The target was a DUF4303 domain-containing protein from the FCB group of bacteria.

Target sequence: MKYTEEIYSTLSHGGFISSNSLSPAVRRYYDAIEEELTDYYEYYKGIGFYLESGNGYYFFARKESKADIDRKLEAAARWIDYLCFLKTYNSAFGPGFVFSKSDIVTQIRTEIELKEQAKELFSDKKGFEEIVDKLINELKTMGFIEYEDEDEGTWKVLTAFHYIEELVDCINITEEGQYEIPE

Starting minibinder: RKKERKEALEYLYDLIEEEEDFTAELEEEIDESDDDNKDDKIRALMEVKRPFRKKIASALAEYIKILRQ

All structures and binding changes here were computed, not measured in the lab.

Summary for Y13K + E20N: a neutral change in predicted binding. In the binder's first helix, Lys13 rested against target Lys66 and Ile69 as the tyrosine had, so the ring seemed dispensable. Asn20 turned a faint contact with target Glu64 into a backbone hydrogen bond. The starting design remained the baseline.

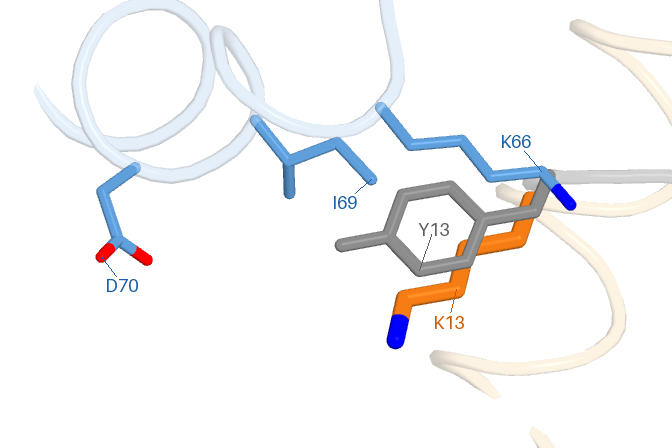
Y13K near target Lys66, Ile69 and Asp70, with the old side chain gray, the new one orange and target residues blue. The close-ups each come from a single predicted structure, whose polar contacts are dashed; the description keeps to bonds found in a majority of the models.

Here's my read on E27K + K65L: probably a gain in predicted affinity. Position 27, in the first helix, traded its hydrogen bond to target Tyr41 and salt bridge to Lys45 for packing against Tyr50. In the second helix, Lys65 had lacked a steady partner, whereas leucine reached target Ile171, Tyr179 and Ile181. Covering that hydrophobic patch may have helped, though neither edit was tried alone. Both entered the baseline.

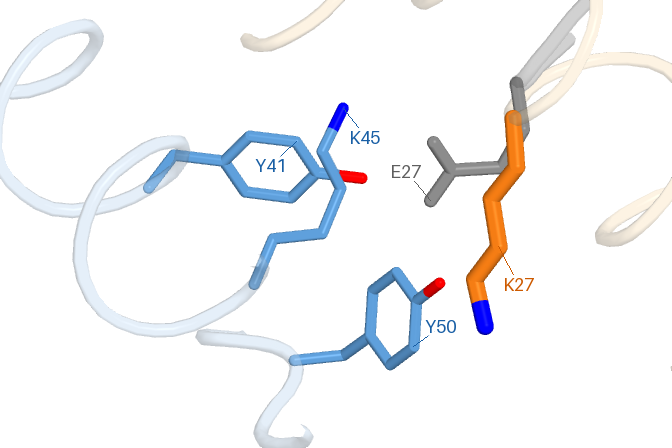
E27K near target Tyr41, Lys45 and Tyr50.

Modelling D31E + M46Q suggested much poorer binding. Glu31, in the first helix, kept the salt bridge to target Lys45 but came near the like-charged Glu42. In the second helix, Met46 had nestled against target Leu37 and Leu51, while glutamine hydrogen-bonded to Glu52 instead, and the binder shifted. An amide may be a poor fit beside those leucines. The baseline stood.

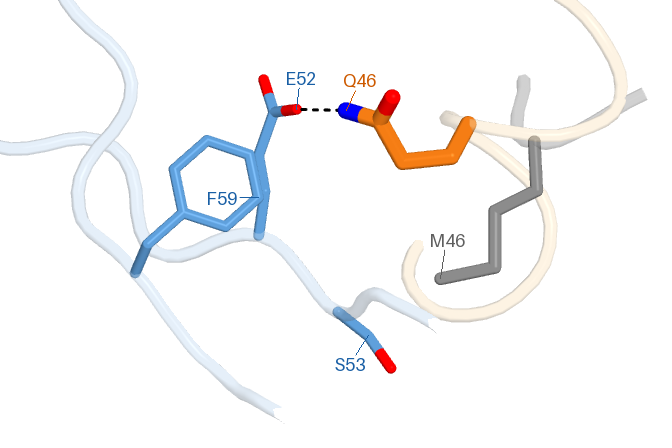
M46Q near target Glu52, Ser53 and Phe59, with the old binder laid onto the new pose.

Summary for M46N + R53D: a large predicted setback. Asn46 exchanged the same leucine contacts for a hydrogen bond to the target's Ser53 backbone. Two turns along, binder Arg53 had formed a salt bridge with target Glu52, bonded to the Ser53 backbone and leaned on Phe59. Aspartate, short and negative, kept none of this, and the binder moved. Either loss could have mattered, and both edits were dropped.

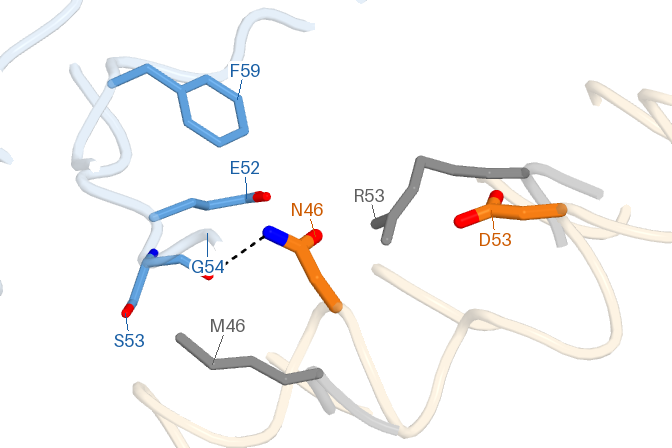
M46N + R53D near target Glu52, Ser53, Gly54 and Phe59, with the old binder laid onto the new pose.

Here's my read on M46L + E62H: probably a rise in modelled affinity. Leu46 kept its hold on target Leu37 and touched Glu52 in place of Leu51, preserving the nonpolar character the amides lacked. Further along the second helix, His62 met target Ile181, where glutamate had made no steady contact. Either edit could have helped, and the baseline took both.

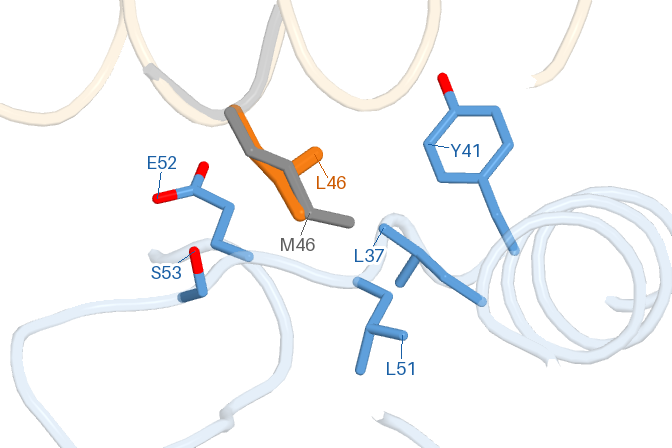
M46L near target Leu37, Tyr41, Leu51, Glu52 and Ser53.

Computing Y11H + A57G suggested poorer binding. Position 11, in the first helix, had no steady target contact with either residue. Ala57, in the second, had fitted against target Glu166 and Leu167, while glycine only grazed Leu167. Losing that methyl group seemed the likelier cause, especially as glycine also tends to destabilize helices. Neither edit was kept.

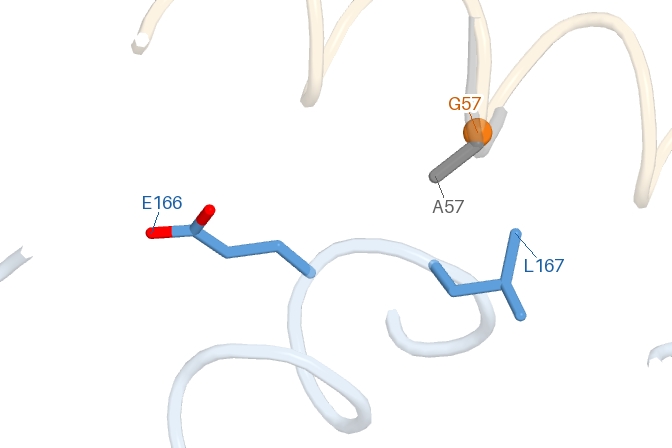
A57G near target Glu166 and Leu167.

Summary for K49L + R53Q: a major setback in predicted binding. These second-helix residues had both formed salt bridges with Glu52, on a target strand. Leu49 still touched it but offered no charge, and Gln53 only brushed it, also losing the contacts with target Ser53 and Phe59. This glutamate appeared to need a positive partner. The baseline was unchanged.

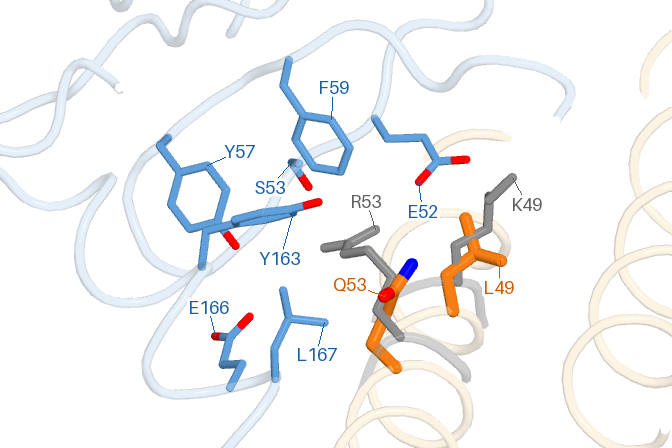
K49L + R53Q near target Glu52, Ser53, Phe59 and Glu166.

Here's my read on D31E + K38Y: probably a loss in predicted affinity. Glu31 preserved the salt bridge to target Lys45. Early in the second helix, Tyr38 lay against target Thr38 and Glu42 as lysine had, and added a hydrogen bond to Glu42. The contacts offered little explanation, though removing a positive charge near a glutamate may have hurt. The variant was set aside.

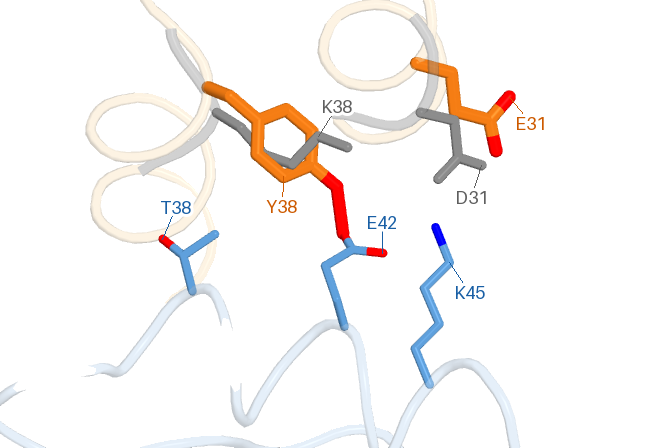
D31E + K38Y near target Thr38, Glu42 and Lys45.

Modelling I30W + R50Q suggested far weaker binding. In the first helix, Ile30 had touched target Tyr41, and tryptophan spread onto Glu42 and Lys45 too. In the second, Arg50 had hydrogen-bonded to target Ser53 and Gly54, which glutamine only skimmed. Lost bonds or an awkwardly bulky ring could have been responsible. The baseline stayed.

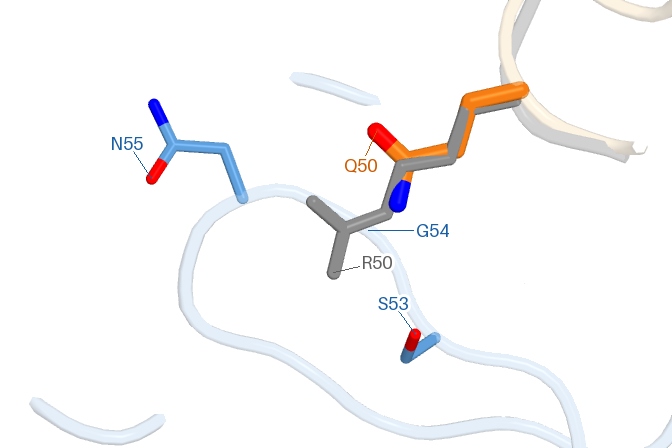
R50Q near target Ser53, Gly54 and Asn55.

Summary for L45T + L65M: a steep predicted setback. Both edits thinned the second helix's hydrophobic contacts. Leu45 had rested on target Tyr41, which the smaller, more polar threonine no longer engaged. Met65 lost target Ile181 and only grazed Ile171, perhaps because its flexible chain settled less well than leucine. Both leucines were retained.

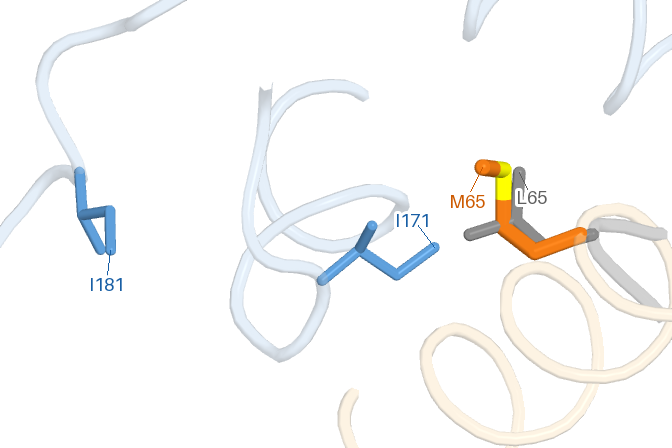
L65M near target Ile171 and Ile181.

Here's my read on E20F + A61L: probably a large drop in modelled affinity. Phe20, in the first helix, met target Lys63, where glutamate had lightly touched Glu64 and Ser65. In the second helix, Leu61 pressed against target Ile80, Leu167, Cys170 and Ile171, which alanine had scarcely reached. That looked favorable, but binder Leu12 lost target Ile69 and binder Glu17 lost its salt bridge to Lys66. The added bulk may have disturbed the fit, and neither edit stayed.

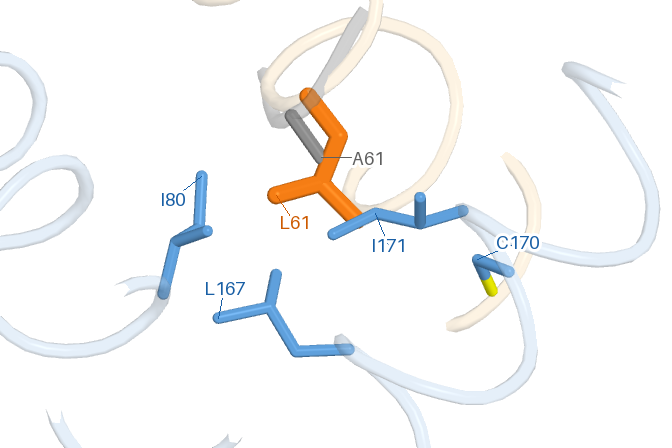
A61L near target Ile80, Leu167, Cys170 and Ile171.

Computing E20F + R53Q suggested much poorer binding. No reliable bound arrangement emerged, so the new contacts could not be read. Glutamine removed the charge that Arg53 had presented to target Glu52, while phenylalanine put a hydrophobic ring at the fringe of the interface. Each edit had already appeared in a sharp predicted decline, so the blame could not be divided. The baseline held.

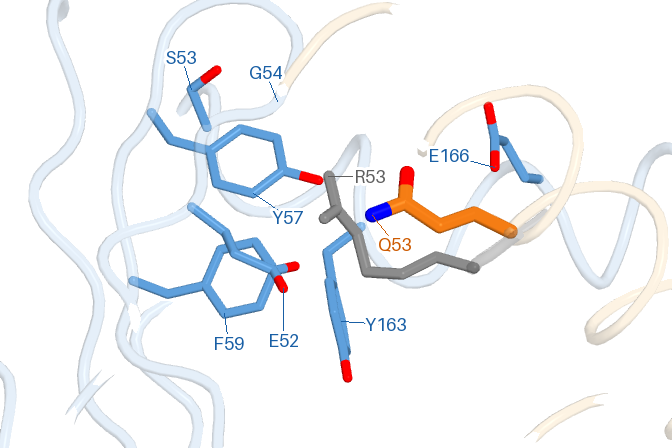
R53Q near target Glu52, Ser53, Phe59 and Glu166.

Summary for R50Q + A61T: no real change in predicted binding. Gln50 lay against target Ser53 and Gly54 without arginine's hydrogen bonds. Thr61 fitted against target Ile80 and Cys170 more closely than alanine had and bonded to the Leu167 backbone. Either threonine offset a loss, or Arg50 was dispensable and I30W had driven the earlier decline. The edits were not adopted.

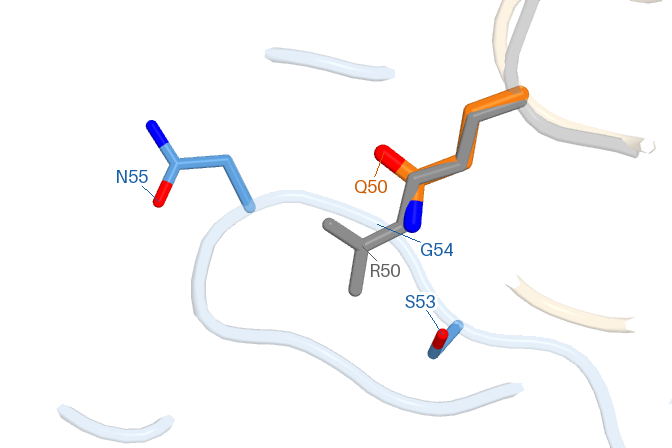
R50Q beside target Ser53, Gly54 and Asn55.

Here's my read on D39T + L46Q: probably a heavy loss in predicted affinity. Thr39, early in the second helix, kept a hydrogen bond to target Thr38 and added another through backbone. Gln46 bonded to the target's Leu51 backbone but let go of Leu37, and binder Leu45 lost target Tyr41. As with the earlier amides at 46, a new hydrogen bond apparently could not replace hydrophobic packing. The baseline remained.

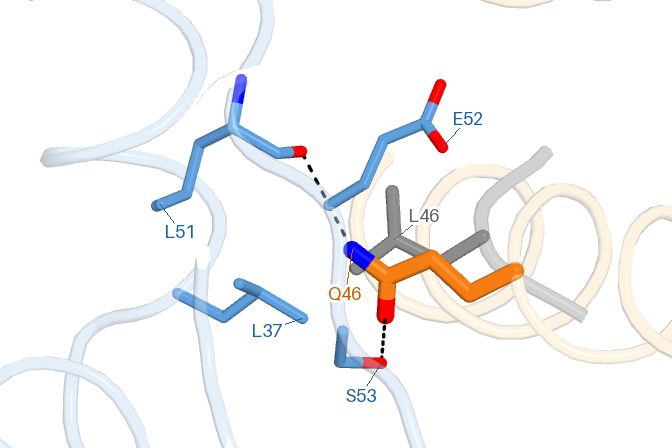
L46Q near target Leu37, Leu51, Glu52 and Ser53.

Modelling Y13W + E17A suggested essentially unchanged binding. Trp13 kept the tyrosine's contacts with target Lys66 and Ile69 and added Ser65, while Ala17 gave up the salt bridge to Lys66. The effects may have cancelled, or this stretch of the first helix may simply have been tolerant. Neither edit was carried forward.

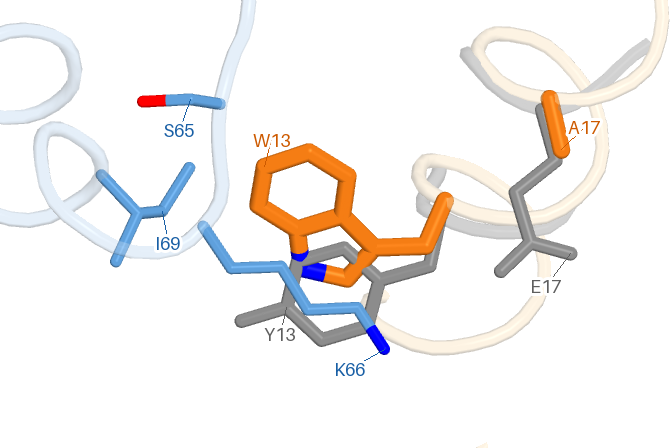
Y13W + E17A near target Ser65, Lys66 and Ile69.

Summary for K38T + Q69M: a predicted setback. Thr38 scarcely reached target Thr38 and Glu42, where lysine had lain against both. At the binder's tail, Met69 gave a previously idle position a contact with target Tyr179, but binder Leu65 lost target Ile181. Either change might have hurt, though this was another decline on replacing Lys38. The baseline was kept.

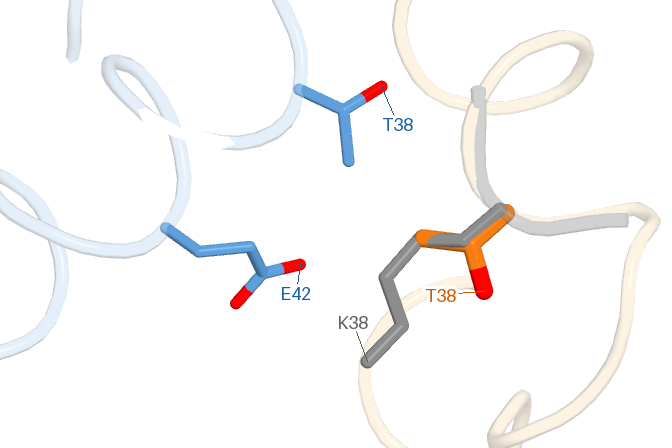
K38T near target Thr38 and Glu42.

Here's my read on L12F + L65V: probably a loss in modelled affinity. Phe12 extended the first helix's contact from target Ile69 to Leu73, while the binder's Tyr13 and Glu17 both lost target Lys66. Val65 kept target Ile171 and Ile181 and added Tyr179. The contacts did not settle the cause, though the larger ring may have nudged the first helix, and valine suits helices less than leucine. Both edits were discarded.

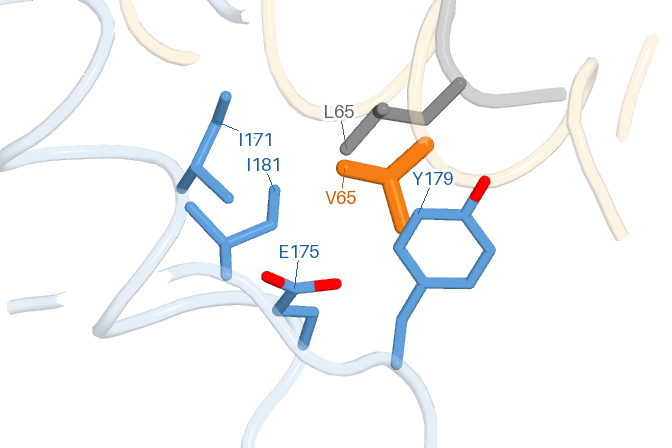
L65V near target Ile171, Tyr179 and Ile181.

The best design carried E27K + M46L + E62H + K65L. It was predicted to bind better than the start, with a confidently modelled interface.

Final sequence: RKKERKEALEYLYDLIEEEEDFTAELKEEIDESDDDNKDDKIRALLEVKRPFRKKIASALAHYILILRQ

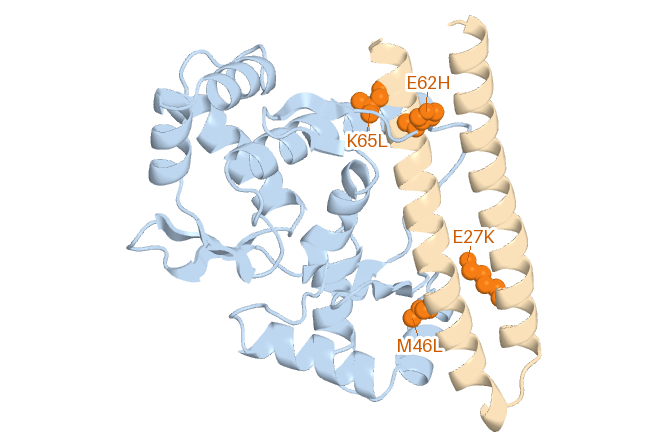
The final complex, with the target pale blue, the binder pale orange and side chains that differ from the start as orange spheres.

Because edits came in pairs, the lessons for single positions are inferences. The predictions favored a binder whose second helix supplied most of the interface, with hydrophobic contacts toward both ends. At one end, Ile42, Leu45 and Leu46 covered target Leu37 and Tyr41. At the other, Leu60, Tyr63 and Ile64 met the target helix bearing Leu73, while His62 and Leu65 reached the patch around target Ile171 and Ile181.

Between them, the predictions favored long, positive side chains facing target Glu52, namely Lys49 and especially Arg53, along with alanine at 57 and a small residue at 61. On the flanks, the preferred binder kept Lys38 near target Glu42, Asp31 paired with target Lys45 and the untested Arg68 paired with target Asp81. Binder positions 13 and 17 looked forgiving.

The predictions argued against polar residues at binder positions 45 and 46, losing the charge at 53, glycine at 57, and methionine or valine at 65. Variants with bulkier hydrophobic residues at 12, 20, 30 or 61 also fared worse, even where they touched more of the target.